User: A leucine sits in a loop at the heart of this site, on a STAS/SEC14 domain-containing protein from Pontiella. How does my antibody Fv meet it?

Target: MYHIHENPDHLLVEFRRDFDYPMIQTIIHHETTMLEYPATNDIWLIGTHHADIRLGELESMVQEFQCRCPKDATRTKTAVVCDQGLTQAVIELWMAEAQKRVAFEMRMFKTLEEAEGWLGVAVAEVA

Starting design: VH: QVQLVQSGAEVKKPGESLKISCKGSGYTFTNNGIGWVRQKPGKGLEWVGIIFPGRSFTRYSPSFQGLVTFSADKSSSTAYLQWSSLQASDTAIYYCARLMPGDNRNAFDVWGQGTTVTVSS VL: QSVLTQPPSASGTPGQRVTISCSGGSSNIGSNDVNWYQQLPATAPKLLIYNNDERPSGVSDRFSGSKSGTSASLAISGLQSVDEADYFCAARDETDIQILFGGGTKLTVL

In silico complex, binder last:
């Protein structure tokens, strides 16, 4: 399971379990069919969840992302927050290949705070 | 309290231009999309499209693409709907509505009172 | 398809339970949440149900919603004369990324 939080200046994709390729397909489909897409930055908050993704699926993941992303989304940024060593390595391989094929910038961080800083977004307001 | 207040009724002739307004108050205007919805006399609701003022982004319904233009003025918290050349078939009530924030929501939680546009020769 | 299918009318007597159906396809209701709007005579629409079954603050618990497959249903229990209105379903459509409304259902009480 996952949730997409619609903040004023970015989307936050919160992972709520370990994930596989079908879950990534579902997230990409969901995000790219939202009314405000592609005009928004996003954070993929994986945290410590594990990837159940085979190396043979990485090319399919890149193709899926490329097919659903408009080529003119050059001003958006996608931050990936991951603090799990094996998952981090898998995602880094995916990001390295995806970055060659998409116009927007992708970057990985260990903490949500670092990702928010890179996007230049505010932390949630104190009530 | 969150409110959307629309400009008053308009009576126009075919070929004339028109710009109607929707002023938001009681919330941070740039946090939400503002949708436009048309209702022809005796008919149902039709989505015209949406503007996201905080992201300078618009999305039009396929049926309205090229027929209307959305804009917004962040400093006055006002969204606009405009036509360059009205047709008699544009006669309708036009509502603005705020897109509800939150996960997977595509609901409009606050509606303006509507602006009646009458286009006749 | 640019509209969701609703019956054009529904009726009931005070105290009864009435349901209004909304039918769509896999690219809208099948994949996205359904919202419901009430439009009282000569007024703006009002959000009644969102995310299939959730009520905004101030909406009576007599109103409930559900979704199954590509169809949704609005139920009104304990029907009252003030419930006489038009009811519209809505859902995001993913084929042409837009909001679709149903054609509307005129509910008559009595």
């Amino acid at each position: 399971m996952y949730h997409i939080h619609e903040n004023p200046d970015h989307l936050l994709v919160e992972f709520r379990r370990d994930f596989d390729y079908p879950m990534i397909q579902t997230i990409i489909h969901h995000e790219t069919t939202m009314l405000e897409y592609p005009a928004t930055n996003d954070i993929w908050l994986i945290g410590t969840h594990h990837a159940d993704i085979r190396l043979g699926e990485l090319e399919s993941m890149v193709q899926e992302f490329q097919c659903r992303c408009p080529k003119d989304a050059t001003r958006t940024k996608t931050a990936v927050v991951c603090d799990q060593g094996l998952t981090q390595a898998v995602i880094e391989l995916w990001m390295a290949e995806a970055q060659k094929r998409v116009a927007f910038e992708m970057r990985m961080f260990k903490t949500l705070e670092e990702a928010e800083g890179w996007l230049g977004v505010a932390v949630a307001e104190v009530a | 309290q969150v409110q959307l207040v629309q400009s008053g009724a308009e009576v126009k002739k075919p070929g004339e231009s028109l710009k109607i307004s929707c002023k938001g108050s009681g919330y941070t205007f740039t946090n939400n999309g503002i949708g436009w919805v048309r209702q022809k006399p005796g008919k149902g609701l039709e989505w015209v499209g949406i503007i996201f003022p905080g992201r300078s982004f618009t999305r039009y319904s396929p049926s309205f693409q090229g027929l209307v233009t959305f804009s917004a003025d962040k400093s006055s918290s006002t969204a606009y709907l405009q036509w360059s050349s009205l047709q008699a078939s544009d006669t309708a009530i036009y509502y603005c509505a705020r897109l509800m924030p939150g996960d997977n929501r595509n609901a409009f939680d606050v509606w303006g009172q509507g602006t009646t546009v009458t286009v006749s020769s | 398809q640019s509209v969701l299918t609703q019956p054009p009318s529904a009726s009931g007597t005070p105290g009864q339970r009435v349901t209004i159906s909304c039918s769509g396809g896999s690219s809208n209701i099948g994949s996205n949440d359904v919202n419901w709007y009430q439009q009282l005579p000569a007024t703006a629409p009002k959000l009644l149900i969102y995310n299939n079954d959730e009520r905004p603050s101030g909406v009576s618990d007599r109103f409930s919603g559900s979704k199954s497959g590509t169809s949704a249903s609005l139920a009104i229990s304990g029907l009252q004369s003030v419930d006489e209105a038009d009811y519209f379903c809505a859902a995001r459509d993913e084929t042409d990324i837009q909001i679709l409304f149903g054609g509307g259902t005129k509910l008559t009480v009595l």

Advisor: All structures and binding outcomes here come from computation, not measurement. Numbering runs sequentially along each chain.

That leucine, target L35, is surrounded by heavy-chain W47, F52 and R59 and light-chain I97 and I99. The light chain also reaches target H29 and T33 on a helix, while heavy-chain D103 hydrogen-bonds to target H3 and H5 on a strand.

User: Heavy-chain N31 rests on target P8, and heavy-chain R59 lies against target L35, hydrogen-bonding to the backbone there and at Y37. Does N31D/R59G leave binding intact?

Advisor: No, predicted binding is severely impaired, and the variant has no reliable pose. Glycine cannot replace arginine's hydrogen bonds, a plausible cause, though either mutation could contribute.

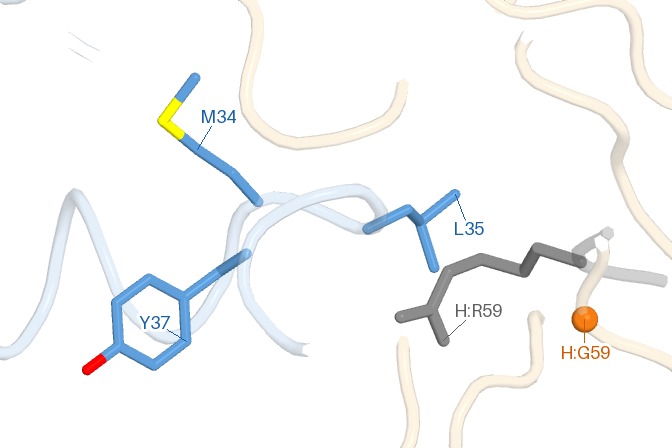
Heavy-chain R59G, with the old side chain gray, the new residue orange, and target M34, L35 and Y37 blue. Dashes in these pictures mark polar contacts in a single prediction; the text follows the consensus of the predictions, so the two can differ.

User: Heavy-chain F52 covers target L35 and E36, and heavy-chain N104 hydrogen-bonds to target H30. Would you expect F52L/N104Q to destabilise the complex?

Advisor: Yes, it is likely destabilised a great deal, with no dependable placement. Leucine may cover the loop less fully, or the longer glutamine may misalign the hydrogen bond.

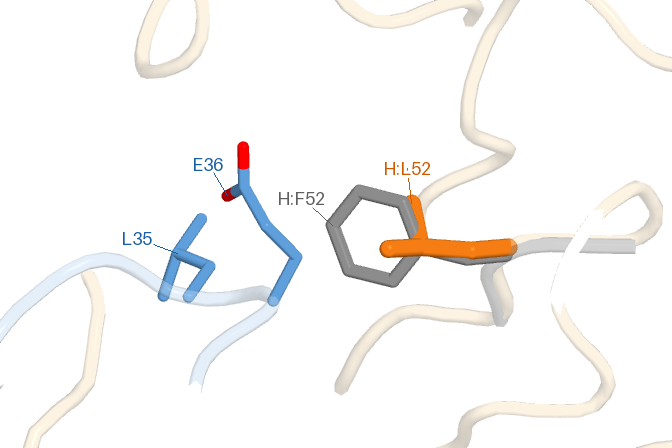
Heavy-chain F52L, overlaid on the parent's pose, beside target L35 and E36.

User: Heavy-chain G54, in CDR-H2, has no consistent target contact. With G54R, is binding tightened or loosened?

Advisor: Tightened, by the look of the prediction, so this becomes the parent, the design that later mutations build on. The arginine hydrogen-bonds to the backbone of target P8 and lies against D9, whose negative charge probably suits it. Nearby, heavy-chain R55 loses its salt bridge to target E36 and moves its backbone hydrogen bond from target N7 to A39.

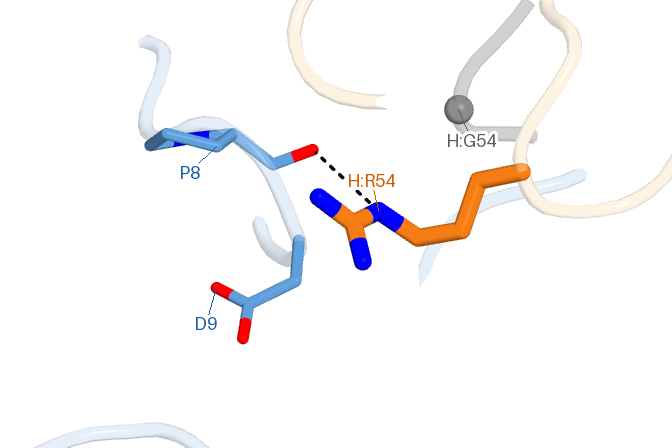
Heavy-chain G54R beside target P8 and D9.

User: Heavy-chain R59 now bonds to the target backbone at M34 and L35. Light-chain E94 hydrogen-bonds to target H29 and touches T33. Does R59F/E94Y leave binding intact?

Advisor: No, modelled binding is far weaker, and the pose is uncertain. Phenylalanine cannot donate those backbone bonds and tyrosine may crowd the helix, but their effects cannot be separated.

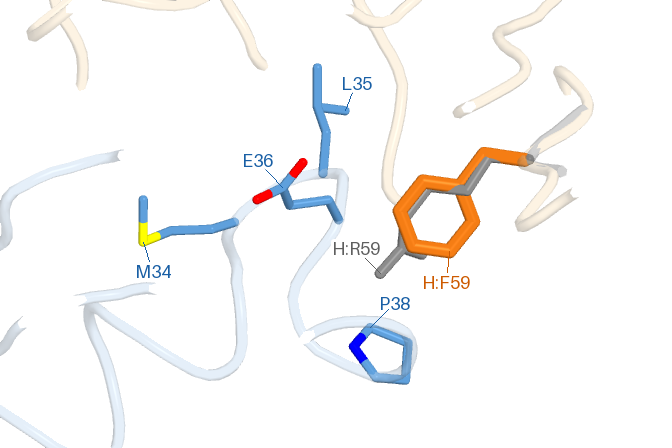
Heavy-chain R59F, overlaid on the parent's pose, with target M34, L35, E36 and P38.

User: Heavy-chain R55 bonds to target A39. Heavy-chain R105 bonds to the target backbone at E6 and N7 and forms salt bridges with E6 and E36. Would R55G/R105S destabilise the complex?

Advisor: Yes, severe destabilisation is predicted, and no convincing pose emerges. Stripping both long, positive side chains from an acidic patch may remove too much support at once.

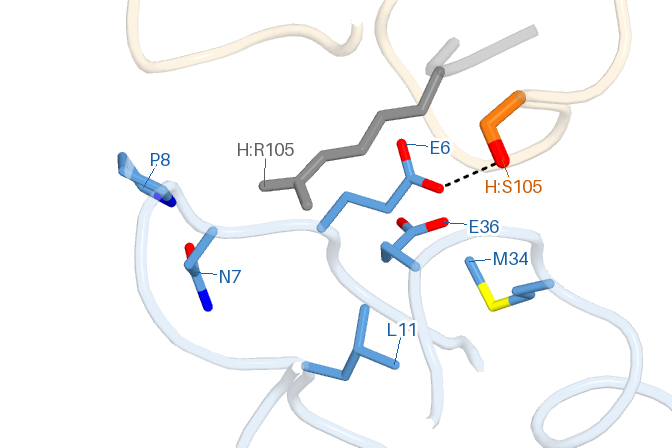
Heavy-chain R105S with target residues including E6, N7 and E36.

User: Take heavy-chain R55 again, bonded to target A39, with light-chain E94, bonded to target H29. With R55L/E94D, is binding tightened or loosened?

Advisor: Tightened, according to the model, and both mutations carry forward. The leucine nestles against target E36, A39 and T40, suggesting that packing can replace charge there. The shorter aspartate keeps the hydrogen bond and touches target H29 and T33. Neither mutation can claim the gain alone.

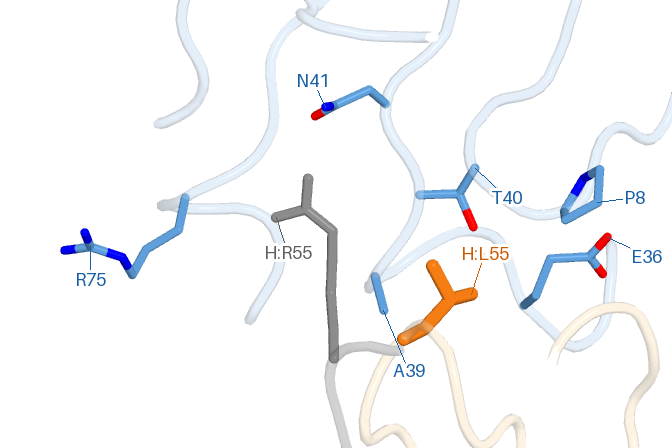
Heavy-chain R55L with target residues including E36, A39 and T40.

User: Light-chain R92 and I97 both contact target T33 and L35, and the arginine hydrogen-bonds to T33. Does R92L/I97G leave binding intact?

Advisor: Yes, predicted binding is essentially untouched, and the parent stays. The leucine contacts target T33, while the glycine only grazes L35. The antibody shifts, bringing heavy-chain F57 against target D72 and heavy-chain R59 into a salt bridge with it, which may offset the losses.

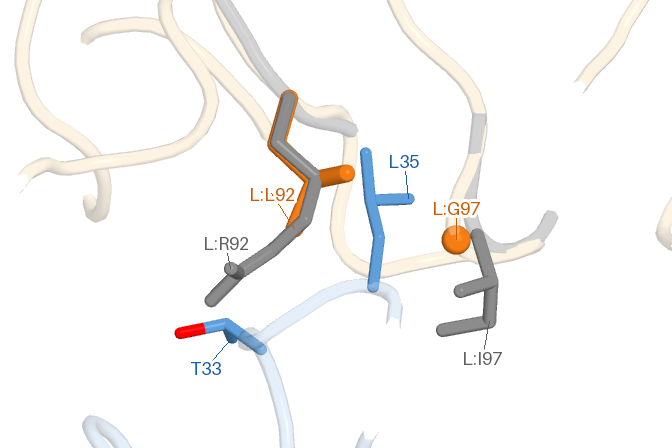
Light-chain R92L/I97G near target T33 and L35, with the parent overlaid on the variant's pose.

User: Heavy-chain N31, in CDR-H1, rests on target P8. Would you expect N31L to destabilise the complex?

Advisor: Yes, the modelled complex is less stable. Leucine still rests on target P8, so the contacts do not explain the decline.

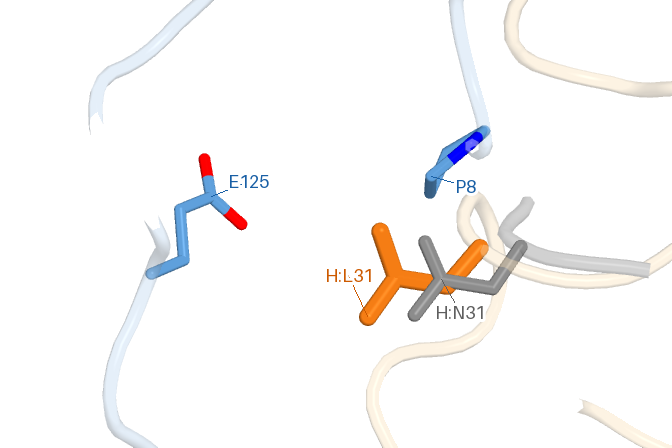
Heavy-chain N31L with target P8 and E125.

User: Heavy-chain F52 still covers target L35 and E36. With F52H, is binding tightened or loosened?

Advisor: Greatly loosened in the prediction, with no trustworthy pose. Histidine is smaller and more polar, which suggests that target L35 needs a broad, hydrophobic face here.

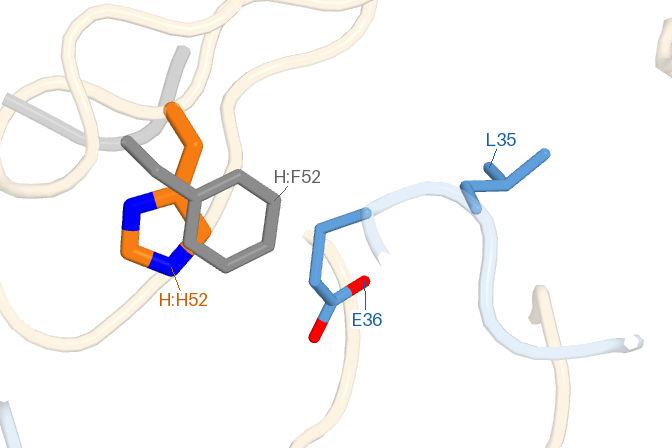
Heavy-chain F52H beside target L35 and E36.

User: Heavy-chain R105 now bonds through its backbone to target E6. Light-chain D94 bonds to target H29 and touches T33. Does R105N/D94T leave binding intact?

Advisor: Yes, computed binding is about the same, and the parent is kept. The asparagine has no lasting contact, and the threonine touches target T33 without bonding to H29. Those bonds seem dispensable in this pairing, perhaps helped by new packing of heavy-chain I50 against target L35.

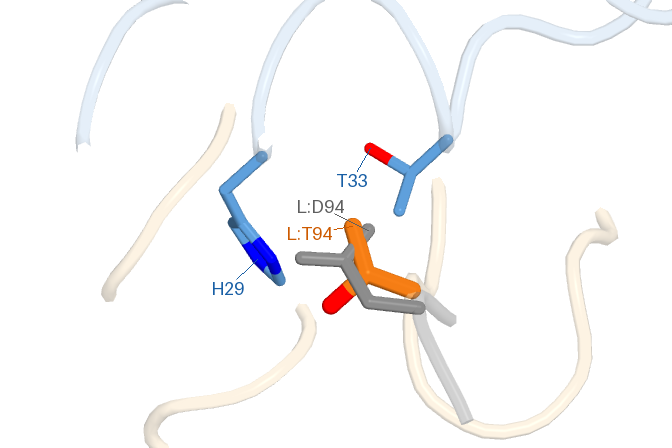
Light-chain D94T beside target H29 and T33.

User: Light-chain R92 bonds to both backbone and side chain of target T33 and contacts L35, which light-chain I99 only brushes. Would R92K/I99V destabilise the complex?

Advisor: No, it is predicted to be stabilised, making this the new parent. Lysine keeps the backbone bond to target T33 and the L35 contact, and valine still only brushes L35. No contact is added, so the source of the gain is unclear.

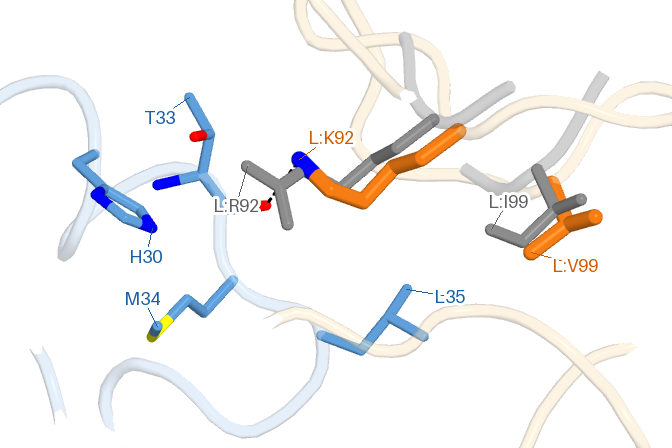
Light-chain R92K/I99V with target H30, T33, M34 and L35.

User: In CDR-H3, heavy-chain G102 grazes target E6, while heavy-chain D103 bonds to target H3 and the E6 backbone and lies against H5. With G102L/D103Y, is binding tightened or loosened?

Advisor: Loosened sharply, the model suggests. Leucine still only grazes target E6, and tyrosine leans on H3 without the hydrogen bonds. Losing that polar hold on the strand probably hurts, though leucine may share the blame.

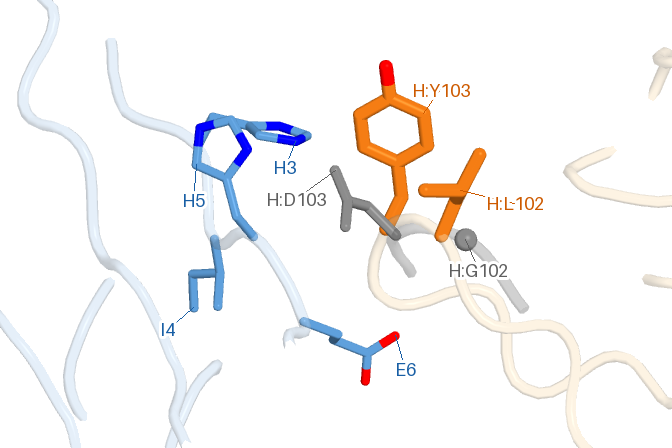
Heavy-chain G102L/D103Y along target H3, I4, H5 and E6.

User: Heavy-chain R59 lies against target L35 and bonds to the backbone there and at Y37. Does R59Q leave binding intact?

Advisor: No, predicted binding suffers badly. Glutamine scarcely reaches target L35, and heavy-chain D103 also loses its hydrogen bonds. Arginine's length and hydrogen-bond donors seem to anchor the loop, consistent with the glycine and phenylalanine variants.

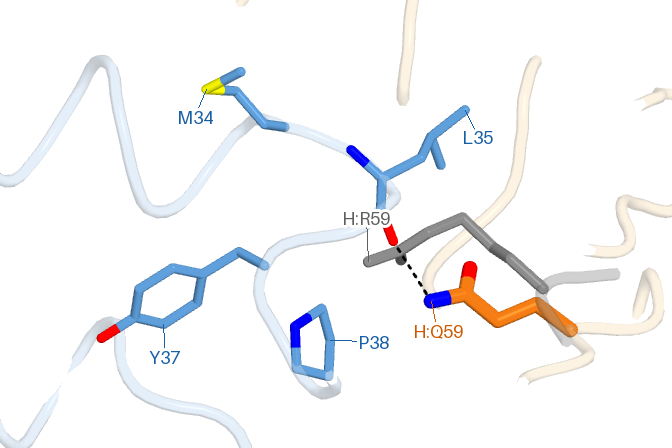
Heavy-chain R59Q with target M34, L35, Y37 and P38.

User: Light-chain K92 bonds to the backbone of target T33 and contacts L35. Would you expect K92Q to destabilise the complex?

Advisor: Yes, a large loss of stability is expected, with no settled pose. A positive charge may suit the backbone carbonyl at this helix end. Uncharged leucine is tolerated in the earlier variant, but that comes with light-chain I97G and a shifted pose.

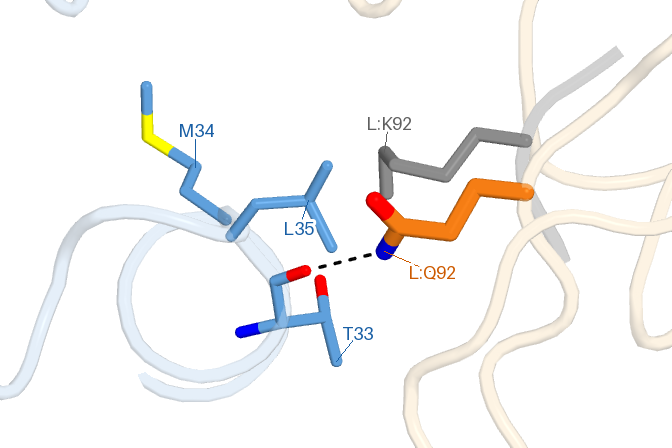
Light-chain K92Q beside target T33, M34 and L35.

User: Heavy-chain G102 only skims target E6. With G102E, is binding tightened or loosened?

Advisor: Loosened, by the look of the model. Glutamate finds no steady partner. It may be repelled by target E6, or the loop may need glycine's flexibility, which would also fit the leucine variant.

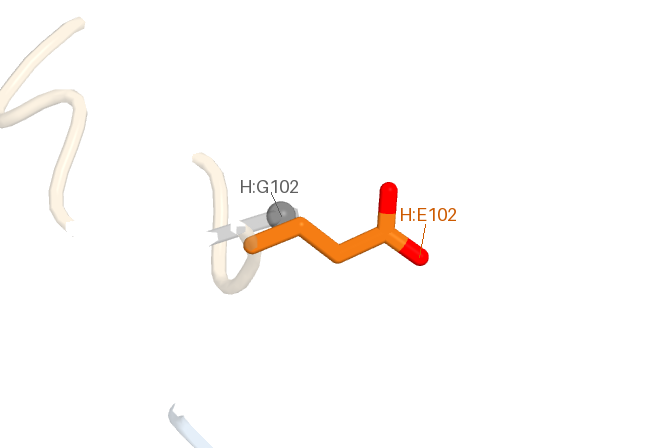
Heavy-chain G102E, with no target residue near enough to draw.

User: Light-chain D94 bonds to target H29 and touches T33. Does D94M leave binding intact?

Advisor: No, computed binding is much weaker. Methionine touches both residues but makes no hydrogen bond. The threonine variant also lacks that bond yet holds up, so a long, nonpolar side chain may be the greater problem.

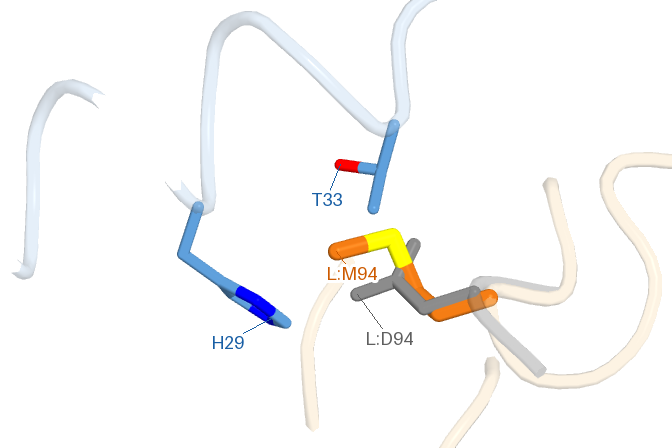
Light-chain D94M beside target H29 and T33.

User: Heavy-chain F57 lies across target E36, P38 and A39, and heavy-chain N106 just reaches target L35. Would F57M/N106F destabilise the complex?

Advisor: Yes, severely in the prediction, leaving no credible pose. Methionine may miss the ring's flat fit against proline, or the new phenylalanine may crowd target L35.

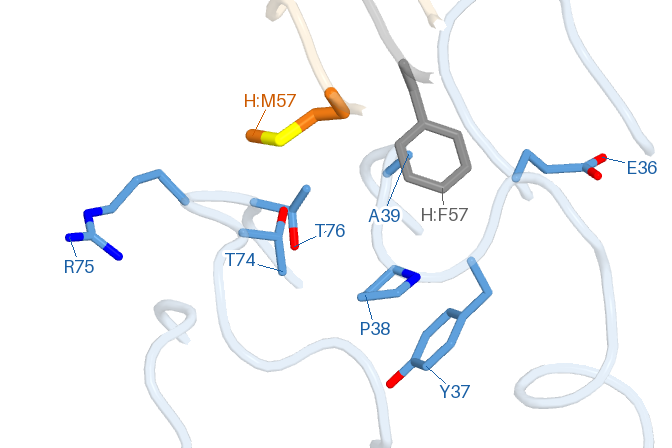
Heavy-chain F57M with target residues including E36, P38 and A39.

User: Which design comes out best overall?

Advisor: The one combining heavy-chain G54R/R55L with light-chain R92K/E94D/I99V. It is predicted to bind far better than the starting design, with a confidently modelled interface.

Final design: VH: QVQLVQSGAEVKKPGESLKISCKGSGYTFTNNGIGWVRQKPGKGLEWVGIIFPRLSFTRYSPSFQGLVTFSADKSSSTAYLQWSSLQASDTAIYYCARLMPGDNRNAFDVWGQGTTVTVSS VL: QSVLTQPPSASGTPGQRVTISCSGGSSNIGSNDVNWYQQLPATAPKLLIYNNDERPSGVSDRFSGSKSGTSASLAISGLQSVDEADYFCAAKDDTDIQVLFGGGTKLTVL

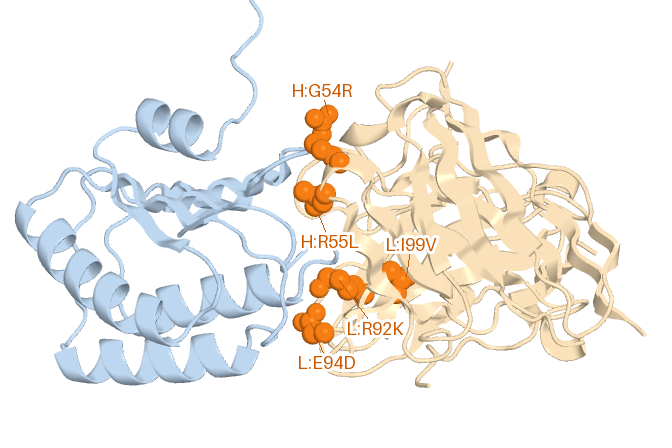
The whole final complex, with the target pale blue, the binder pale orange, and side chains that differ from the start as orange spheres.

User: What does this target want from a binder?

Advisor: Around the target's L35 loop, the predictions favor hydrophobic cover combined with hydrogen bonds to the backbone. The clearest needs are phenylalanine at heavy-chain 52, arginine at heavy-chain 59 and, in this pose, a positive side chain at light-chain 92. An aromatic ring at heavy-chain 57 and leucine at heavy-chain 55 extend the cover, though their support comes from paired mutations.

At the edges, they favor arginine at heavy-chain 54 beside target P8 and D9, a short polar residue at light-chain 94 beside target H29 and T33, and probably aspartate at heavy-chain 103 against the target's strand.

They argue against histidine at heavy-chain 52, glutamine at heavy-chain 59 or light-chain 92, and glutamate in place of heavy-chain G102. They also disfavor leucine at heavy-chain 31 and methionine at light-chain 94, where a nonpolar side chain keeps contact yet weakens predicted binding.